Biochemist: Which surface of Endonuclease V does this nanobody cover?

Structural biologist: A largely helical face with adjoining loops, where hydrophobic side chains lie among charged ones.

Biochemist: The target sequence is: EASQMSASPSEELLKQWESEQDRLRQRLLEEDTEAWQRDRNFSGLERVAGVDLSYIKGDHVNACAQLVVLSYPQLEVVYEDSQMVALTAPYLAGFLAFRESSALLERLQRLEHNQPHLLPQVVFVDGNGLLHHREFGLACHLGVLSGLPCVGVAKNLLQVQGVHKGEEHRAQVAALKKAGDSFPLTAASGRVLGKALRSSDNSSKPVYVSVGHKISVDTAVRLTHSCCRYRVPEPIRQ

The starting nanobody is: QVQLVESGGGLVQPGRSLRLSCAASGYTYSFGLQAWYRQAPGKQRELVASINLRDDKDYADSVKGRFTISRDNGKNTVYLQMNSLKPEDTAVYYCNVNFGGYWGQGTQVTVSS

Co-folded model of the target and the binder:
């Protein structure tokens, strides 16, 4: 049992997890891979999903894993799956997403088995993709592991190297004039990790969109906006 | 609760084929990443092949073109077809789900003239 190993075995487990994350990162695609993604109106897109993992307050093991699938462009619910799960895999700092992505994958596997015709063509993940301190967040894990296009949508800015809440960030947010306006969130390295999107004329607070897998950042922003009736895109709001 | 049982190993001559099976019990078809690993004596365990929900497959360079991973969700089973076996493929083969969350007992494959 990995959690019972002390010094040397813990080092081996960490090395194993780093190696597996490196293999996942090599499979990450930050580009449009599906025909519907290149269409101006997303013709061919019929189903979008949202996933969320919510821990019970004060409990680091028990969480509610949720999956909703909506018709596109109608944004009407066609499938729901919600399950309390126990996340019992070993904890290692920086690798929690391995445990979390597995729980969300189980919801998708159940859908594929029971109603394969409802499998989504893209998944919105309540959380981050590339906009992450390791540039490989939950949406990236889920995307590579499932093989499905994934978009991370976070309600609050995660501060990472070169992306901070400050006067410059507040000024950029204030410059967003209408629904659909966005600005890039650029790391110190010069790499664009995501974009802040003003998703609604009725809210000045943006959502933070980042690539998970098999989608470009510009397509992810455009798709996210098309799924928003309010500030938060419908697959995540539902 | 989850039990993974590998089968299909054995002793074979170079150039021959074997098909490994990994049957899972205690869970439904809810497994995420399914994989085969191997460990030769004195060496670290290494990834051989993996398959995800959309049937995207990944292979170690040393086995590309010779090994094929597949799955049958109806039988809750993952397979590894190993063709053109070489002495270097001698190892204990383990199936794995969810990045080391669940492992089988292993099945020995020995390729020897």
């Amino acid at each position: 049992e990995a959690s019972q190993m002390s010094a040397s075995p813990s080092e081996e487990l960490l090395k194993q997890w780093e190696s597996e994350q490196d293999r996942l990162r090599q499979r990450l695609l930050e580009e449009d891979t599906e025909a519907w993604q290149r269409d101006r109106n997303f013709s061919g897109l019929e189903r979008v999903a949202g996933v969320d993992l919510s821990y019970i307050k004060g409990d680091h093991v028990n969480a509610c894993a949720q999956l909703v699938v909506l018709s596109y462009p109608q944004l009407e619910v066609v499938y729901e799956d919600s399950q309390m799960v126990a996340l019992t895999a070993p904890y290692l700092a920086g690798f929690l997403a391995f445990r979390e992505s597995s729980a969300l994958l189980e919801r998708l596997q159940r859908l594929e088995h029971n109603q394969p015709h409802l499998l989504p063509q893209v998944v919105f993940v309540d959380g981050n993709g590339l906009l992450h301190h390791r540039e490989f967040g939950l949406a990236c894990h889920l995307g590579v592991l499932s093989g499905l296009p994934c978009v991370g949508v976070a309600k609050n800015l995660l501060q990472v190297q070169g992306v901070h809440k400050g006067e410059e960030h507040r000024a950029q947010v204030a410059a967003l004039k209408k629904a659909g306006d966005s600005f890039p969130l650029t790391a110190a390295s010069g790499r664009v990790l995501g974009k802040a999107l003003r998703s609604s004329d009725n809210s000045s607070k943006p959502v933070y969109v980042s690539v998970g897998h098999k989608i470009s950042v510009d397509t992810a922003v455009r798709l996210t906006h098309s799924c928003c009736r309010y500030r938060v895109p419908e697959p995540i709001r539902q | 609760q989850v039990q993974l049982v590998e089968s299909g190993g054995g002793l074979v001559q170079p150039g021959r084929s074997l098909r490994l099976s990994c049957a899972a019990s205690g869970y439904t078809y809810s497994f995420g990443l399914q994989a085969w690993y191997r460990q030769a004596p004195g060496k670290q365990r290494e990834l051989v092949a993996s398959i995800n929900l959309r049937d995207d497959k990944d292979y170690a360079d040393s086995v590309k073109g010779r090994f094929t991973i597949s799955r049958d969700n109806g039988k809750n089973t993952v397979y590894l077809q190993m063709n053109s076996l070489k002495p270097e493929d001698t190892a204990v083969y383990y199936c794995n789900v969810n990045f080391g969350g669940y492992w089988g007992q292993g099945t020995q494959v020995t390729v020897s003239s």

Numbering runs sequentially along each chain, without an antibody scheme. What kind of evidence do we have?

Structural biologist: The structures and every shift in binding are computed, with no measurement to confirm them. Each trial is compared with the reference, the best design so far.

Biochemist: What comes of isoleucine in place of Leu53 and glutamine in place of Asp56, both in CDR2?

Structural biologist: Predicted affinity is lower, so the start remains the reference. Neither design has a reliable placement on the target, so contacts cannot explain the difference.

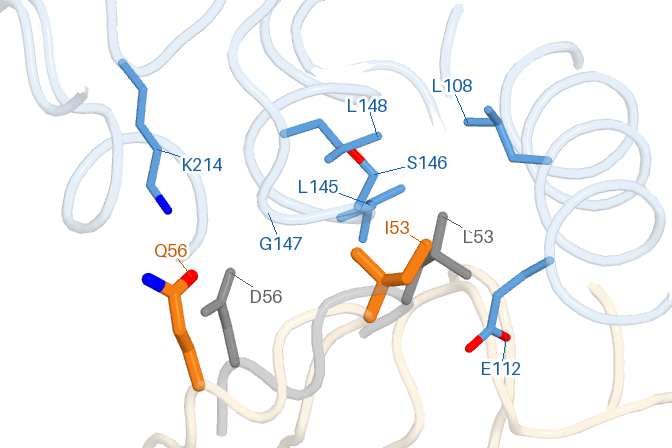
Isoleucine in place of Leu53 and glutamine in place of Asp56 (old side chains gray, new orange), with target residues including Leu108, Ser146 and Lys214 in blue. The close-ups each come from a single predicted structure, whose polar contacts are dashed; the discussion ignores those that don't recur across predictions.

Biochemist: And isoleucine in place of Leu53 with serine in place of Phe99, in CDR3?

Structural biologist: That pair is predicted to be neutral and is not kept. The binding geometry remains uncertain, and the individual effects cannot be separated.

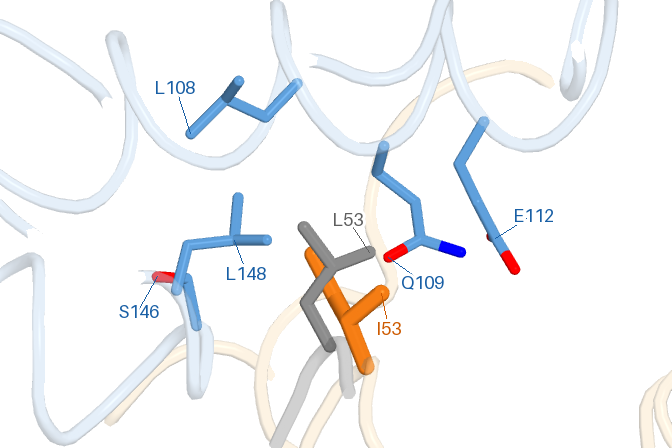
Isoleucine in place of Leu53, with target Leu108, Gln109, Glu112 and Ser146.

Biochemist: What about threonine in place of Ser30, in CDR1, and asparagine in place of Arg54, in CDR2?

Structural biologist: The variant underperforms in silico and is dropped. Again, there is no dependable interface to interpret.

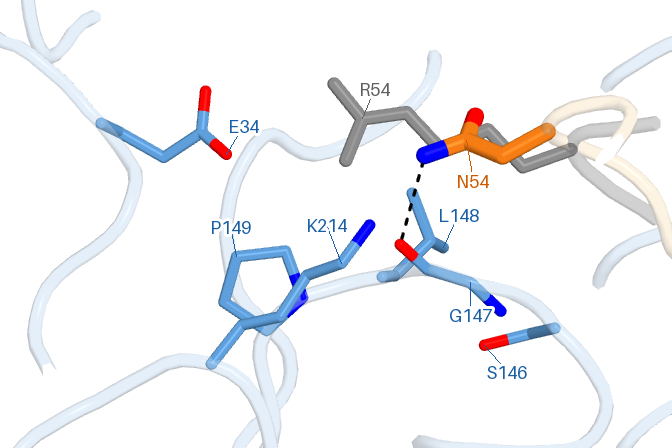
Asparagine in place of Arg54, with target Ser146, Gly147 and Leu148.

Biochemist: How does isoleucine in place of Asn98, in CDR3, fare?

Structural biologist: It is more likely to bind, by the model, and becomes the reference. The nanobody now adopts a defined position, with Ile98 against target Glu20. A hydrophobic side chain may suit the carbon stretch of that glutamate better than a polar amide does.

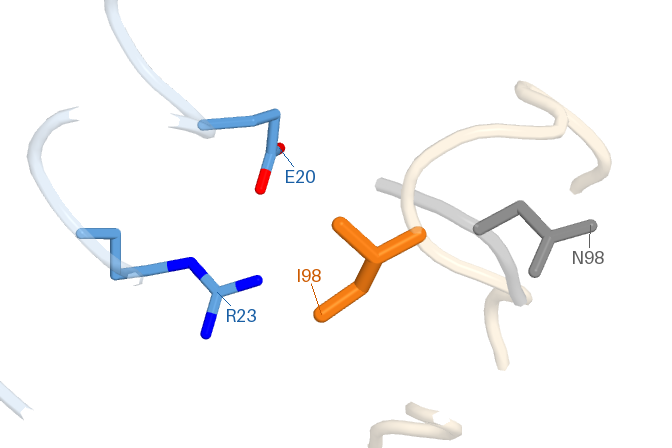
Isoleucine in place of Asn98, superimposed, with target Glu20 and Arg23.

Biochemist: Next door, what does proline in place of Phe99 do?

Structural biologist: It is predicted to be deleterious, so phenylalanine stays. In the reference, its ring rests against target Glu20, Leu24, Phe98 and Leu145, a mostly hydrophobic patch. With proline, the placement becomes uncertain. Proline probably cannot cover that patch, and it also restricts the loop's backbone.

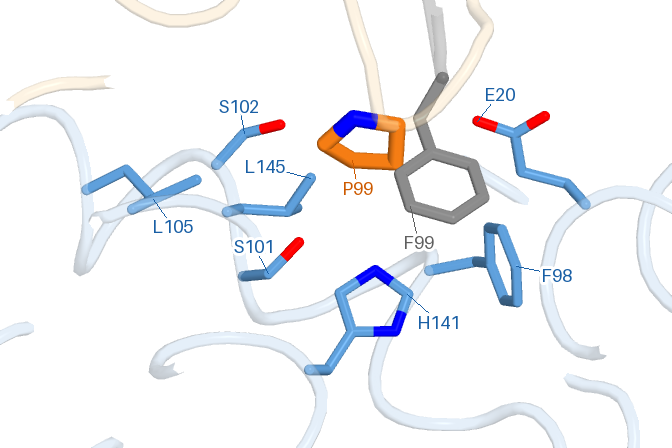
Proline in place of Phe99, with target Glu20, Phe98 and Leu145.

Biochemist: In CDR1, what about isoleucine in place of Phe31 and threonine in place of Gly32?

Structural biologist: Predicted affinity is essentially unchanged, and the reference stands. Phe31 only grazes target Leu105, while Gly32 brushes target Leu105 and Leu145. Afterwards, Ile31 skims target Gln109, Thr32 sits against it, and binder Tyr29 reaches target Arg110. Added contacts need not improve a prediction.

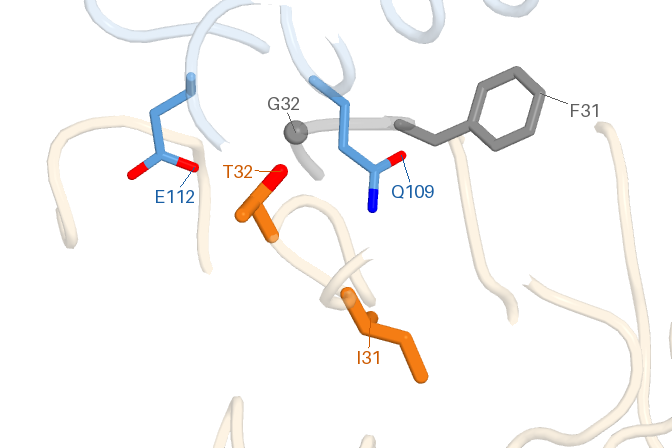
Isoleucine in place of Phe31 and threonine in place of Gly32, superimposed, with target Gln109 and Glu112.

Biochemist: In CDR2, what follows from methionine in place of Arg54 and glutamate in place of Asp58?

Structural biologist: This design outperforms the reference in silico, and both mutations carry forward. Met54 keeps the arginine's backbone hydrogen bond with target Ser146 and its contacts with target Gly147 and Leu148, while adding packing against that serine. Asp58 simply lies against target Arg27, whereas Glu58 forms salt bridges with target Arg23 and Arg27. Binder Ser30 also gains a backbone hydrogen bond to target Gln109.

Glutamate's extra reach and methionine's nonpolar character could each help, but the trial isolates neither.

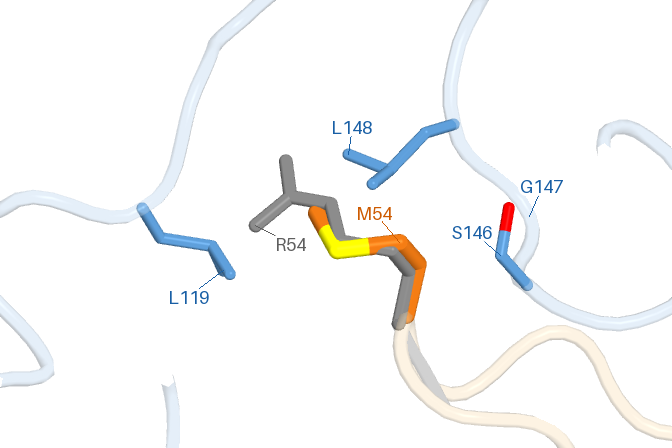
Methionine in place of Arg54, with target Ser146, Gly147 and Leu148.

Biochemist: What happens with tyrosine in place of Leu53?

Structural biologist: Predicted affinity is far lower, so leucine is retained. Leu53 nestles among target Leu108, Gln109, Glu112 and Ser146, making a backbone hydrogen bond with that serine. The tyrosine variant has no reliable placement, suggesting that its ring fits this site poorly.

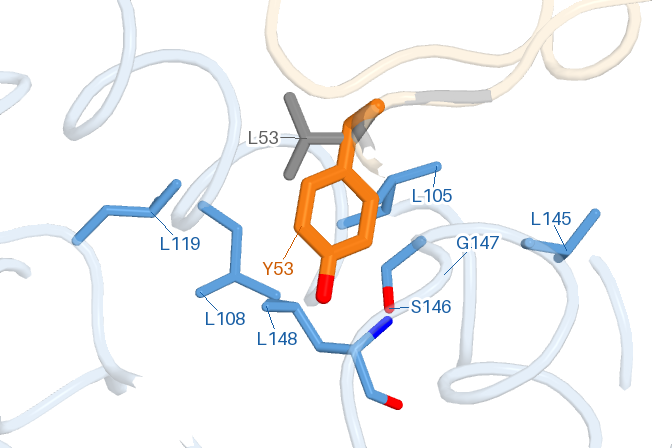
Tyrosine in place of Leu53, superimposed, with target Leu108, Leu119 and Ser146.

Biochemist: And tyrosine in place of Leu33, in CDR1, with asparagine in place of Gly101, in CDR3?

Structural biologist: Together they are predicted to be strongly beneficial, giving a new reference. Tyr33 preserves leucine's contact with target Leu145 and adds a hydrogen bond to target Arg23. Elsewhere, binder Tyr37 gains a hydrogen bond to target Glu20, and binder Phe99 meets target Ser102.

Binder position 101 makes no persistent contact before or after. Tyrosine, offering both a ring and a hydroxyl, is the easier explanation, but an indirect contribution from Asn101 cannot be excluded.

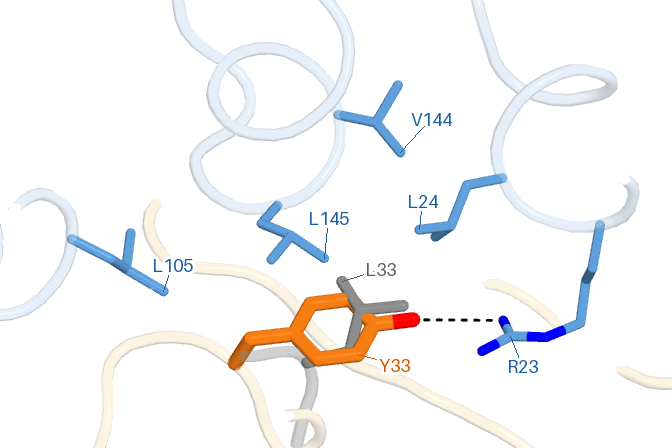
Tyrosine in place of Leu33, with target Arg23 and Leu145.

Biochemist: On this reference, how does tyrosine in place of Leu53 behave?

Structural biologist: By the model, it is again much less likely to bind, and is discarded. Leucine's packing against target Leu108, Gln109, Glu112 and Ser146 gives way to an uncertain arrangement. The mutations elsewhere apparently do not help accommodate the ring.

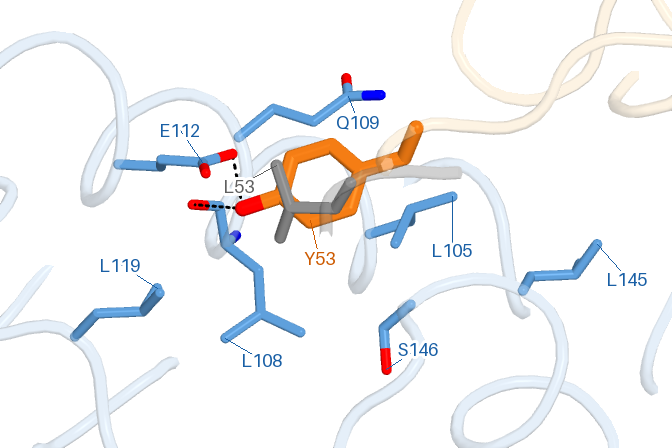
Tyrosine in place of Leu53, with target Leu108, Gln109, Glu112 and Ser146.

Biochemist: What about asparagine in place of Phe31 and leucine in place of Ile98?

Structural biologist: Predicted affinity is higher, and both join the reference. Phe31 has only a glancing contact with target Gln109, whereas Asn31 lies against target Glu112 and makes a backbone hydrogen bond to it. Ile98, by now touching target Leu145, gives way to a leucine that contacts target Leu105, Glu106 and Gln109, with a backbone hydrogen bond to target Ser102.

Binder Ser30, Leu53 and Phe99 pick up target His113, Leu119 and Leu24, respectively. Meanwhile, binder Tyr29 loses contact with target Arg110, and the hydrogen bonds from binder Ser30 to target Gln109 and binder Tyr33 to target Arg23 disappear. The interface seems to resettle broadly, so neither mutation alone earns the credit.

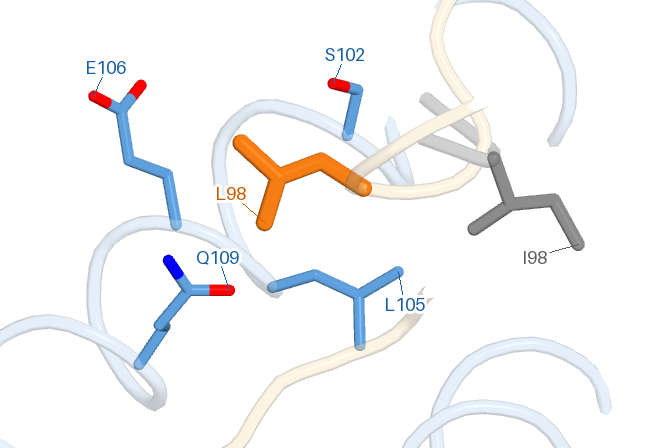
Leucine in place of Ile98, superimposed, with target Ser102, Leu105, Glu106 and Gln109.

Biochemist: How does lysine in place of Leu98 compare?

Structural biologist: It underperforms badly in silico, and leucine stays. No well-defined interface replaces leucine's contacts with target Ser102, Leu105, Glu106 and Gln109. Despite the nearby glutamate, partly burying a charge is probably costly. That fits the model's preference here for isoleucine over asparagine.

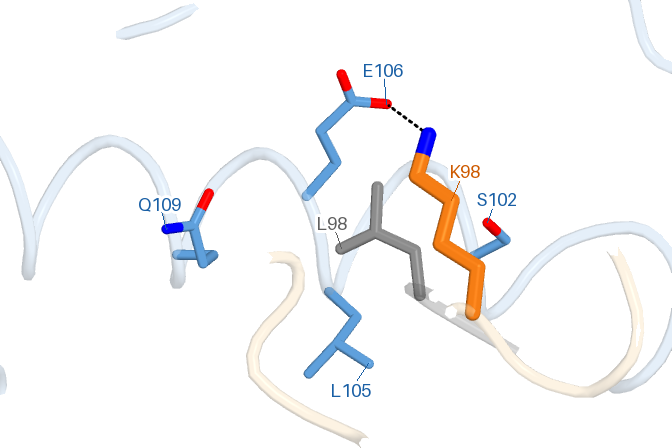
Lysine in place of Leu98, with target Ser102, Leu105, Glu106 and Gln109.

Biochemist: In CDR2, what comes of leucine in place of Asn52 and tryptophan in place of Glu58?

Structural biologist: The pair is predicted to be strongly deleterious, and neither is kept. Asn52 hydrogen-bonds to the backbone of target Val144 and touches target Leu145 and Ser146, while Glu58 pairs with target Arg23 and Arg27. The variant cannot be placed with confidence. Leucine's side chain cannot hydrogen-bond and tryptophan has no negative charge, so either loss could matter.

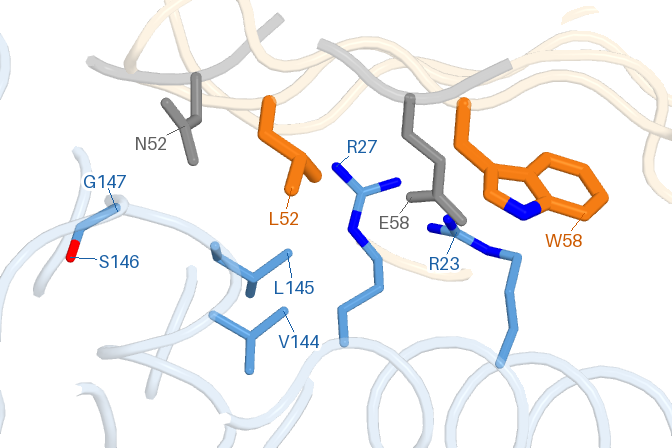
Leucine in place of Asn52 and tryptophan in place of Glu58, with target Arg23, Arg27 and Val144.

Biochemist: And aspartate in place of Leu53?

Structural biologist: Binding is far less likely, by the model, so the reference holds. Leu53 contacts target Leu108, Glu112, Leu119 and Ser146, but the aspartate variant finds no convincing position. A carboxylate would presumably be unwelcome beside leucines and a glutamate.

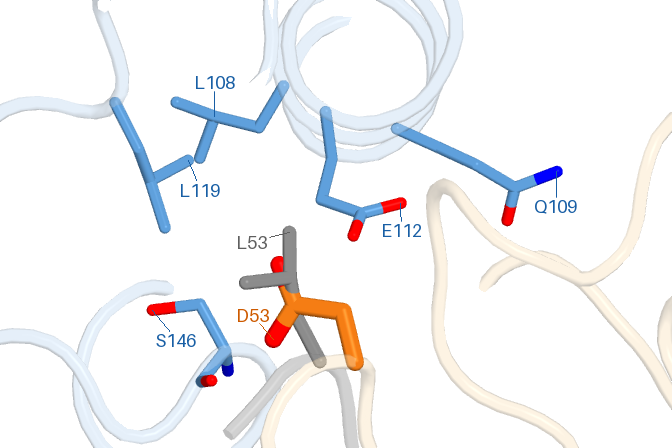
Aspartate in place of Leu53, superimposed, with target Leu108, Glu112, Leu119 and Ser146.

Biochemist: Which design is best overall?

Structural biologist: The current reference, whose predicted affinity is far higher than the start's: QVQLVESGGGLVQPGRSLRLSCAASGYTYSNGYQAWYRQAPGKQRELVASINLMDDKEYADSVKGRFTISRDNGKNTVYLQMNSLKPEDTAVYYCNVLFGNYWGQGTQVTVSS

It carries Asn31, Tyr33, Met54, Glu58, Leu98 and Asn101, and its interface is modelled with confidence.

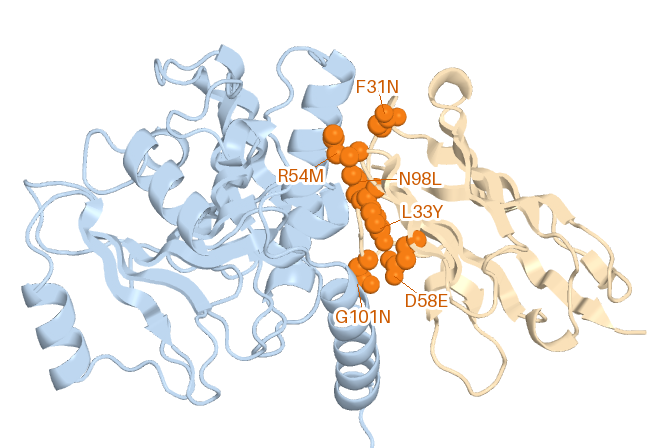
The final complex, with the target pale blue, the binder pale orange and side chains that differ from the start as orange spheres.

Biochemist: What does this target want from a binder?

Structural biologist: The predictions favor well-fitted hydrophobic side chains surrounded by polar partners. On the binder, that means leucine at 53 beside target Leu108 and Leu119, an aliphatic residue at 98 against target Leu105, and phenylalanine at 99 over target Leu24, Phe98 and Leu145.

Around these, the favored design sets Glu58 against target Arg23 and Arg27, Asn52 against the backbone of target Val144, and Tyr33 on target Leu145. Its Met54 lies along target Ser146 to Leu148, and its Asn31 meets target Glu112. Support for those choices comes from paired mutations, so it is less specific. The binder's framework also participates, with Tyr37 hydrogen-bonding to target Glu20 and Arg23.

The predictions disfavor tyrosine or aspartate at binder position 53, lysine at 98, proline at 99, and exchanging the polar residues at 52 and 58 together for hydrophobic ones.